Nanobody design against a Musca galectin

The target is a galectin from the fly genus Musca, or possibly one domain of it. Its site consists mostly of loops, where aromatic side chains lie among acidic ones. All structures and binding outcomes here come from a structure prediction model, and none is measured experimentally.

Target sequence: MPPIAYTTNIVPNVLQKGDKIRIKGILDDNAQEFSINFVNEICKNPDFITYHFKWLLDERVIVENYKDNGSWVDHQEQDYDSLDGSIFELEFAFQDDVIDVYKIFDNKPNRITTYEPYFELSEIKAIQVWGDVKKISELTFKYA

Starting nanobody (VHH): EVQLVESGGGLVQAGGSLRLSCVASGITIGNAILAWYRQPPGNERDWVATIKKDRIAYADSVKGRFTVSRDNAKNTLYLQMNSLEPEDTATYYCWDVRRRIWGQGTLVTVSS

This is the structural model for those sequences.
Amino acid sequence: MPPIAYTTNIVPNVLQKGDKIRIKGILDDNAQEFSINFVNEICKNPDFITYHFKWLLDERVIVENYKDNGSWVDHQEQDYDSLDGSIFELEFAFQDDVIDVYKIFDNKPNRITTYEPYFELSEIKAIQVWGDVKKISELTFKYA
Amino acid sequence: EVQLVESGGGLVQAGGSLRLSCVASGITIGNAILAWYRQPPGNERDWVATIKKDRIAYADSVKGRFTVSRDNAKNTLYLQMNSLEPEDTATYYCWDVRRRIWGQGTLVTVSS
């Protein structure tokens, strides 16, 4: 099992409507995939994950899911183009009932997808980055 | 106090049907996110299905054979199991996703 590429806690803060998290990173050479987990437990392999966002770069697909009691429950796929380089910049905007996901290019957000979580936003305790990520260059928490 | 009580389990021959019930108290089932899990003998607990409002998700192994429904007046969640196979033998549990509460389980045995 590969190591986590990056992780950071959100606690003691609690995510609410209006909060935003922006993540900018650099991919490995020939990266094929990476994922960002908004996890409900602070451990490597939590049993509860509010939002799993995975970008399958070669397949040009975004996978979304959540984890309930150790099980991946609701696999969803959406077509989306790959990146034009090794840099990604994503923004997760937390609303009442959804998480909006934006790809940031030239400081302009373009919506990739919208996800309806099964858990409350307040359940999210930490962020994990997995996959073909060389490093995280910027991470910004914007609390409303 | 929130409680989930499963019933309707029993012995059934392969190809048969069975309907399980999960009666909730202390919550309003129409507002809850509920799931069915099953634990085969000697194995870990496996996810079966989840219901949130009008949205229902099923494990691949049960799609087309199992149907989840609820009756808000009886505050009851149902699992209709058709075309049962011996591999469906398990203790079936009701699970409240947000409150993380299990029922006691009901045993289903499918004989060949």

At the start, binder I33, T50, K52 and R55 gather around target Y118. The binder's CDR3 meets target F48, D68, Y118, F119, E120 and E123. In the binder's framework, Y37 hydrogen-bonds to target D68 and W47 rests against target S71 and V73. Each candidate mutates the working design, meaning the best binder so far. Positions run sequentially along each chain and follow no antibody numbering scheme.

Candidate 1. With R to N at position 98, in CDR3, the binder is predicted to bind more weakly. The arginine forms a salt bridge with target E120 and a hydrogen bond to the backbone of target Y118. Asparagine is shorter and neutral, so losing the charge pair is a plausible cause, although the model cannot place this candidate reliably.

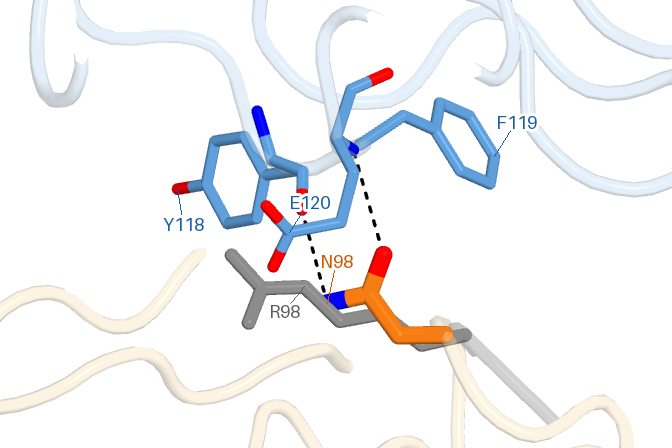
R to N at position 98, with the old side chain in gray, the new one in orange and target Y118, F119 and E120 in blue. In every panel, a dashed line is a polar contact in that particular model; a bond that most other predictions lack is treated as absent in the text.

Candidate 2. Combining V to R at position 97 with R to Y at position 98 makes binding far less likely, by the model. Binder V97 sits against target D68 and F119, where a long arginine may not fit, and tyrosine cannot replace the charge facing target E120. The modelled complex is too uncertain to confirm either idea.

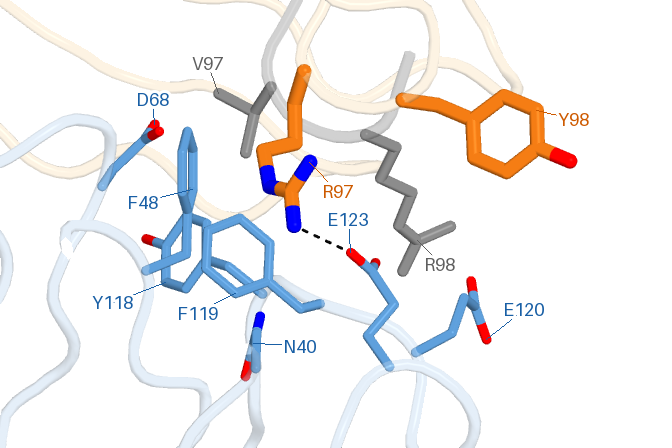
V to R at position 97 and R to Y at position 98, near target D68, Y118, F119 and E120.

Candidate 3. T to E at position 50 and R to K at position 100 give much weaker predicted binding. In CDR2, T50 touches target Y118, while R100 in CDR3 lies against target F48 and pairs with target E123. No dependable structure emerges. Glutamate may be repelled by the acidic site, and lysine keeps the charge but lacks arginine's flat guanidinium group.

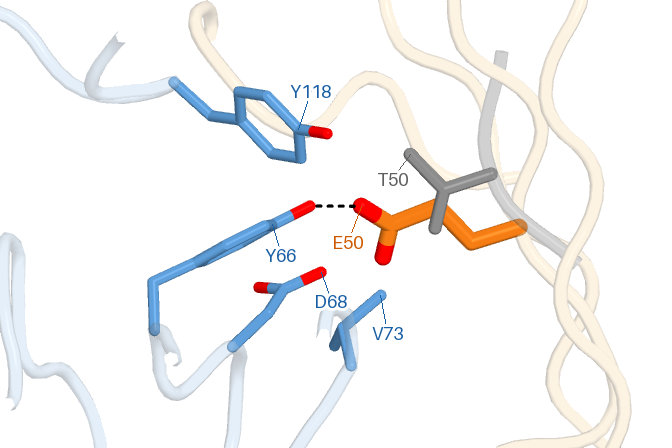
T to E at position 50, with target Y66, D68, V73 and Y118.

Candidate 4. R to S at position 98 leaves the design far less likely to bind, by the model. Its placement is unresolved, but serine has neither the length nor the charge to bridge to target E120. As with asparagine, a small polar group seems a poor substitute for this arginine.

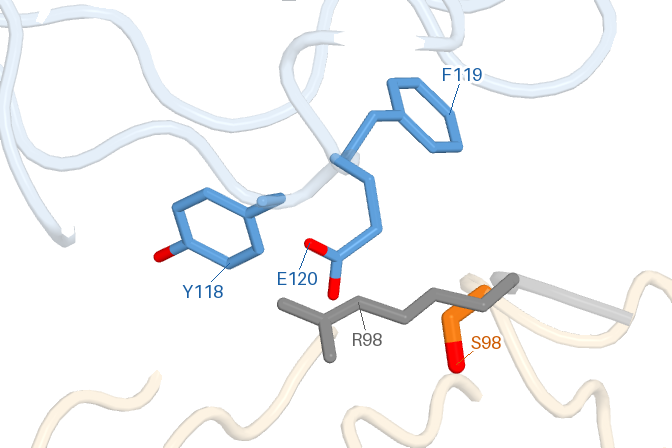
R to S at position 98, beside target Y118, F119 and E120.

Candidate 5. Pairing R to T at position 55 with R to W at position 100 sharply weakens predicted binding. Binder R55, in CDR2, both contacts and hydrogen-bonds to target Y118, which threonine may be too short to do. Tryptophan could in principle cover target F48, but cannot form a salt bridge with target E123. The new contacts are uncertain, and either mutation could be responsible.

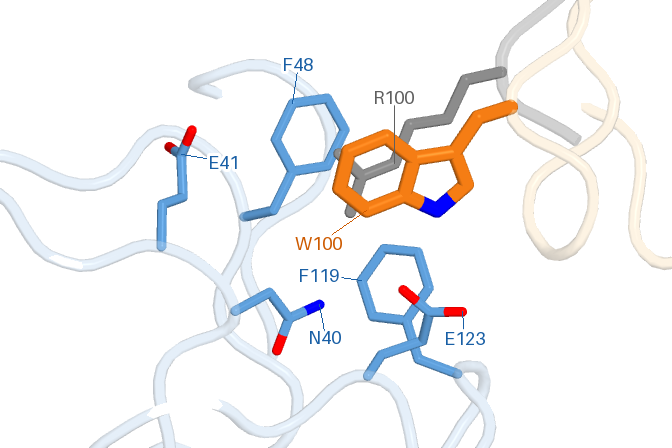
R to W at position 100, with target F48, F119 and E123.

Candidate 6. Carrying only R to M at position 100, this candidate is predicted to bind far more weakly. Methionine offers a flexible, nonpolar chain for target F48 but no charge for target E123. The model settles on no clear arrangement, though the result suggests that nonpolar contact alone is insufficient here.

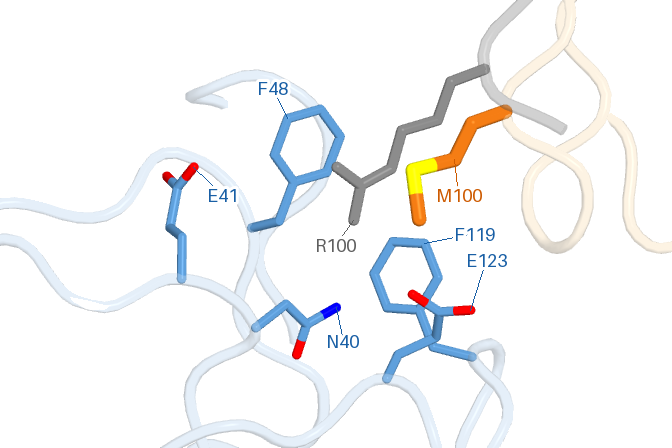
R to M at position 100, near target F48, F119 and E123.

Candidate 7. K to F at position 52, together with R to N at position 98, makes the binder much less likely to bind, by the model. In CDR2, K52 hydrogen-bonds to the backbone of target P117 and leans on target Y118. The mutation at 98 is already unfavorable alone, and with no trustworthy structure, this pair says little about phenylalanine in other settings. The starting sequence remains the working design.

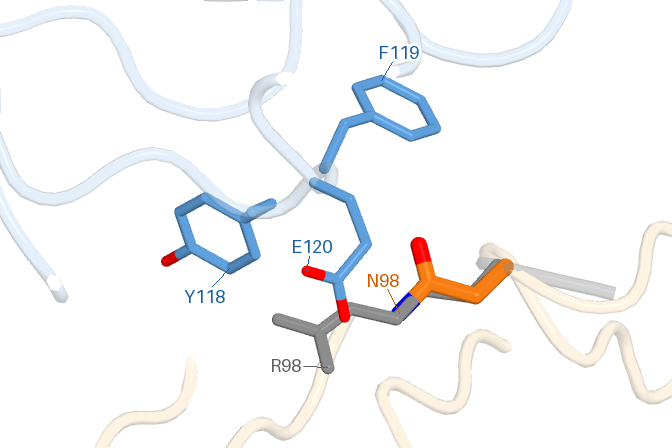
R to N at position 98, with the candidate overlaid on the earlier design's pose beside target Y118, F119 and E120.

Candidate 8. With I to P at position 33 and K to M at position 52, the binder is predicted to bind far more tightly. Proline, in CDR1, keeps isoleucine's contact with target Y118. Methionine gives up the hydrogen bond to target P117 and lies against target E116 and Y118. Elsewhere, binder R55 gains a hydrogen bond to the backbone of target E116, binder A57 meets target V73, and binder V97 leaves target D68. A less polar surround may suit the tyrosine ring, and proline may stiffen its loop, but their contributions cannot be separated. Both mutations enter the working design.

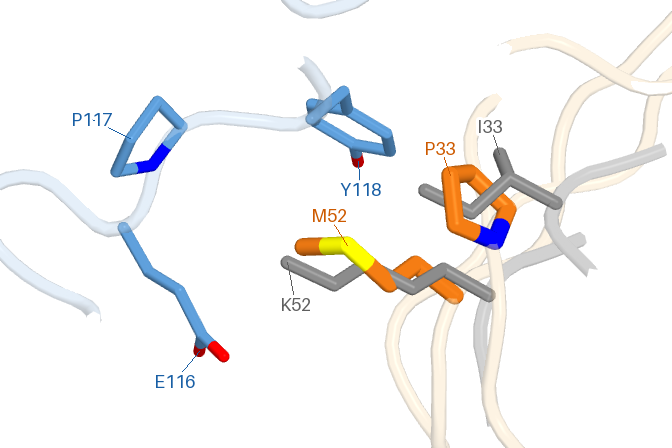
K to M at position 52 and I to P at position 33, with target E116, P117 and Y118.

Candidate 9. M to N at position 52 plus A to H at position 57 makes binding less likely, by the model. Histidine, in CDR2, extends alanine's contact with target V73 to target D74 and Y118, hydrogen-bonding to both. However, asparagine loses touch with target E116, and binder R55 loses its hold on target Y118 and the E116 backbone. These losses may outweigh the new hydrogen bonds, and neither mutation is kept.

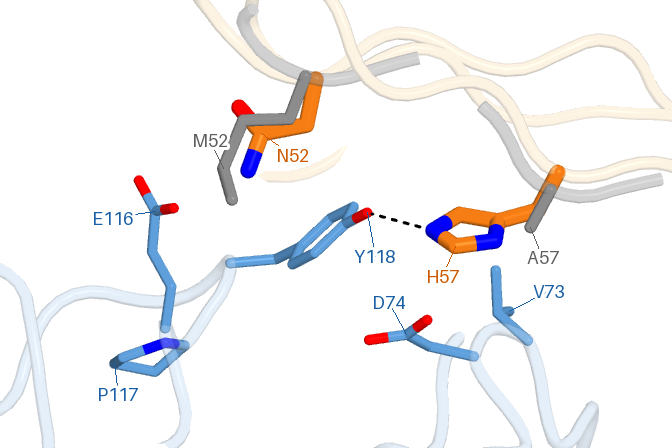
A to H at position 57 and M to N at position 52, among target V73, D74, E116 and Y118.

Candidate 10. After A to R at position 57 and R to S at position 100, predicted binding is much weaker. The binder has no reliable placement. Arginine may crowd target V73, but serine's likely inability to reach target F48 and E123 could explain the result too, in line with candidate 6.

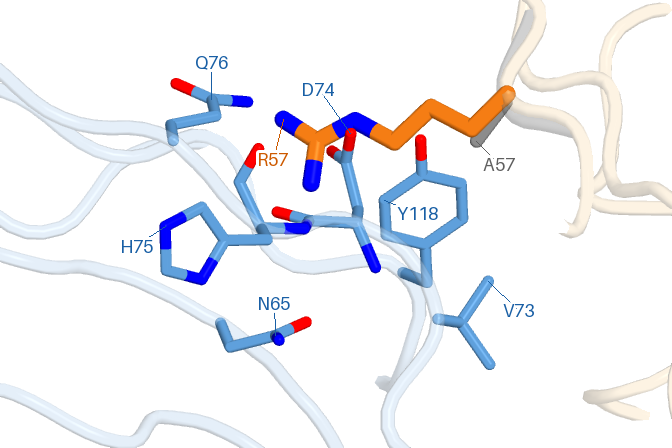
A to R at position 57, with the candidate overlaid on the earlier design's pose near target V73, D74 and Y118.

Candidate 11. M to F at position 52 and R to K at position 55 make the design more likely to bind, by the model. Phenylalanine keeps methionine's contacts with target E116 and Y118, and its ring may fit the tyrosine better. In the working design, R55 forms salt bridges with target D74 and E116. Lysine retains the E116 bridge and the contact with target Y118, but drops the D74 bridge and the hydrogen bonds. The contacts alone do not explain the gain. Both mutations are carried forward.

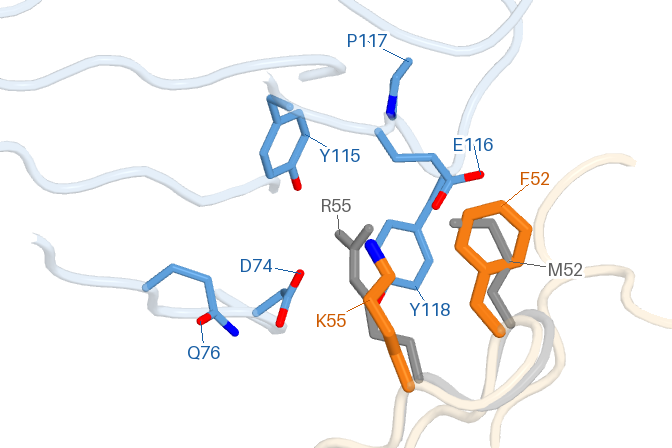
R to K at position 55 and M to F at position 52, with target D74, E116, P117 and Y118.

Candidate 12. W to V at position 95, in CDR3, greatly weakens predicted binding. Tryptophan spans target F48 and N69 and hydrogen-bonds to target D68. Valine has neither the broad ring nor a side-chain donor, which probably accounts for the loss, though its own contacts cannot be assigned.

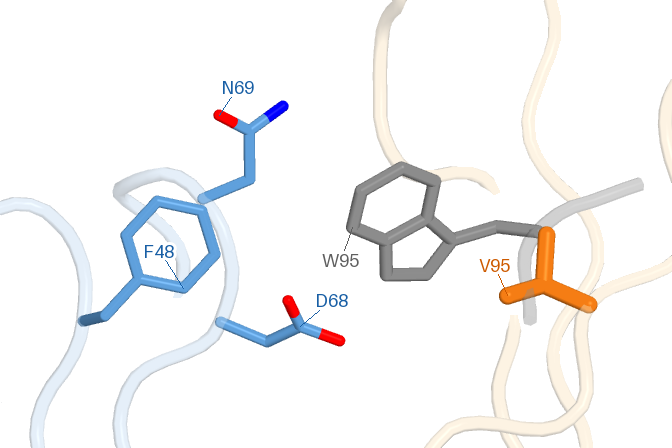
W to V at position 95, beside target F48, D68 and N69.

Candidate 13. A to L at position 57 yields a binder predicted to bind more tightly. Alanine by now only grazes target V73, whereas leucine sits against both V73 and D74 of the target, apparently filling spare room. Binder K55 also shifts, leaving target E116 and Y118 for a salt bridge with target D74. Leucine joins the working design.

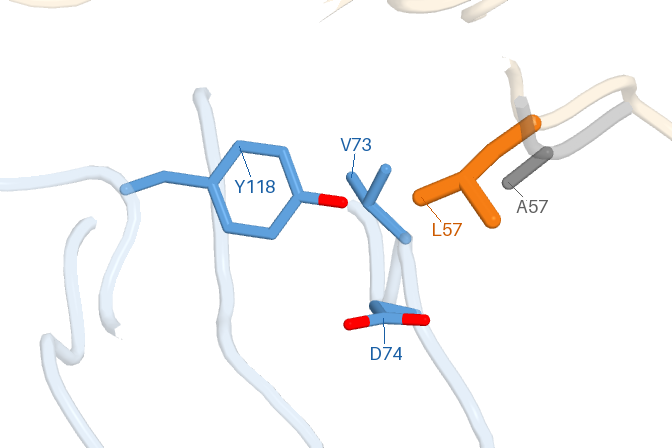
A to L at position 57, with target V73, D74 and Y118.

Candidate 14. With T to I at position 50 and L to W at position 57, binding becomes far less likely, by the model. Isoleucine removes a hydroxyl and adds bulk beside target Y118, while tryptophan may overfill the space at target V73 and D74. Crowding is only an inference, since no convincing complex is predicted.

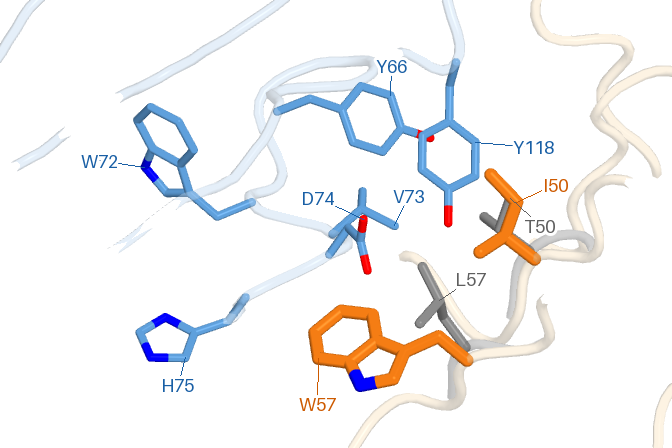
L to W at position 57 and T to I at position 50, near target Y66, V73, D74 and Y118.

Candidate 15. The design with W to S at position 95 is predicted to bind much more weakly. Serine makes no lasting contact with the target, leaving behind tryptophan's interactions with target F48, D68 and N69. Taken with valine, this suggests that a small side chain falls short here whether polar or nonpolar.

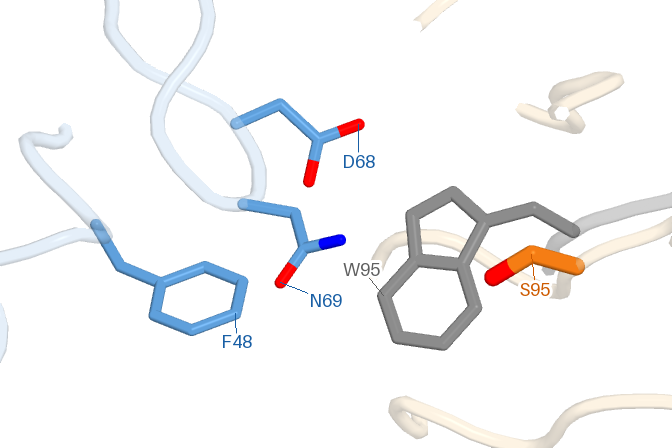
W to S at position 95, with target F48, D68 and N69.

Candidate 16. T to S at position 50 and R to Y at position 98 leave the binder far less likely to bind, by the model. Serine loses target Y118 and only brushes target Y66 and D68. Binder R98 rests on target E120 and bonds to the backbone of target Y118, whereas tyrosine bonds to the E120 backbone and touches target E123. Binder P33 moves from target Y118 to F119, and binder F52 trades target E116 for F119 and E120. The interface appears to slip along the target loop.

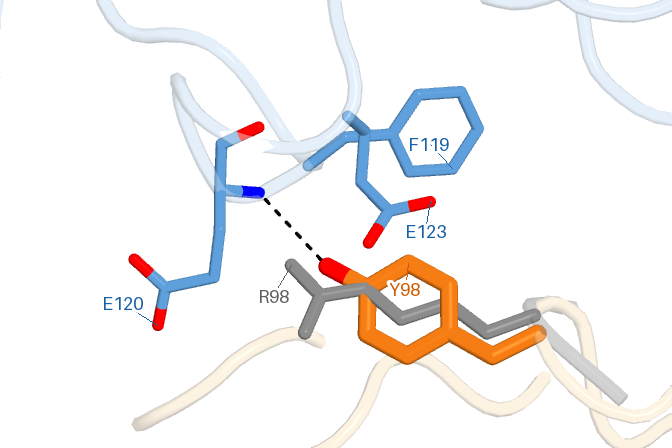
R to Y at position 98, with the old binder overlaid on the new pose beside target F119, E120 and E123.

Candidate 17. T to S at position 28, in CDR1, leaves predicted binding essentially unchanged. Neither side chain consistently reaches the target, so little effect is expected. The working design keeps threonine.

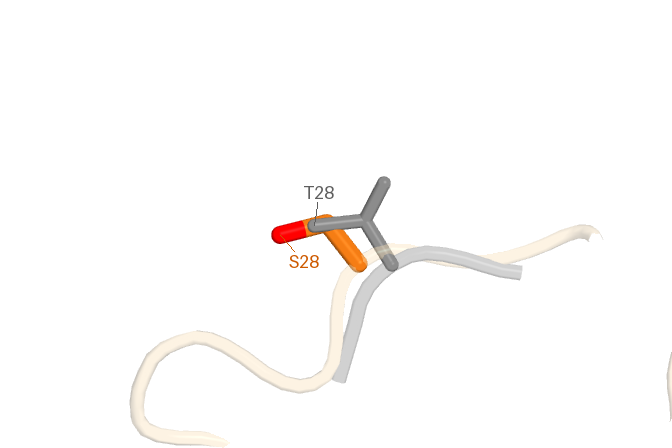
T to S at position 28, with no target residue near enough to draw.

The best design overall is candidate 13, which carries P33, F52, K55 and L57. It is predicted to bind far more tightly than the start, and the model is confident of its interface.

Final nanobody: EVQLVESGGGLVQAGGSLRLSCVASGITIGNAPLAWYRQPPGNERDWVATIFKDKILYADSVKGRFTVSRDNAKNTLYLQMNSLEPEDTATYYCWDVRRRIWGQGTLVTVSS

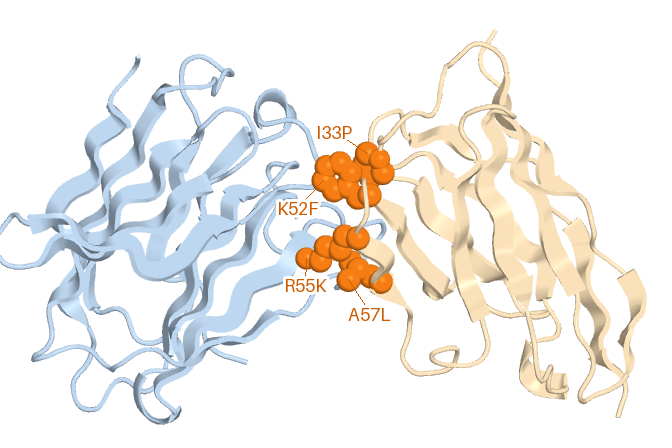
The final complex, with the target in pale blue, the binder in pale orange and side chains that differ from the start as orange spheres.

The predictions favor a binder that keeps large side chains in CDR3: tryptophan at 95 for target F48, D68 and N69, arginine at 98 for target E120 and the Y118 backbone, and arginine at 100 for target F48 and E123. Around target Y118, they favor proline at 33 and phenylalanine at 52 alongside the original T50, although neither mutation is tested alone. A medium-sized nonpolar residue at 57 suits target V73, and binder K53 and K55 supply positive charges for target E116 and D74, respectively. Binder V97 and framework Y37, W47 and W102 complete the interface, though the framework positions are untested. The predictions argue against shrinking position 95 or removing the charge at 98 or 100. On the weaker evidence of paired mutations, they also disfavor replacing T50, or putting histidine, arginine or tryptophan at 57.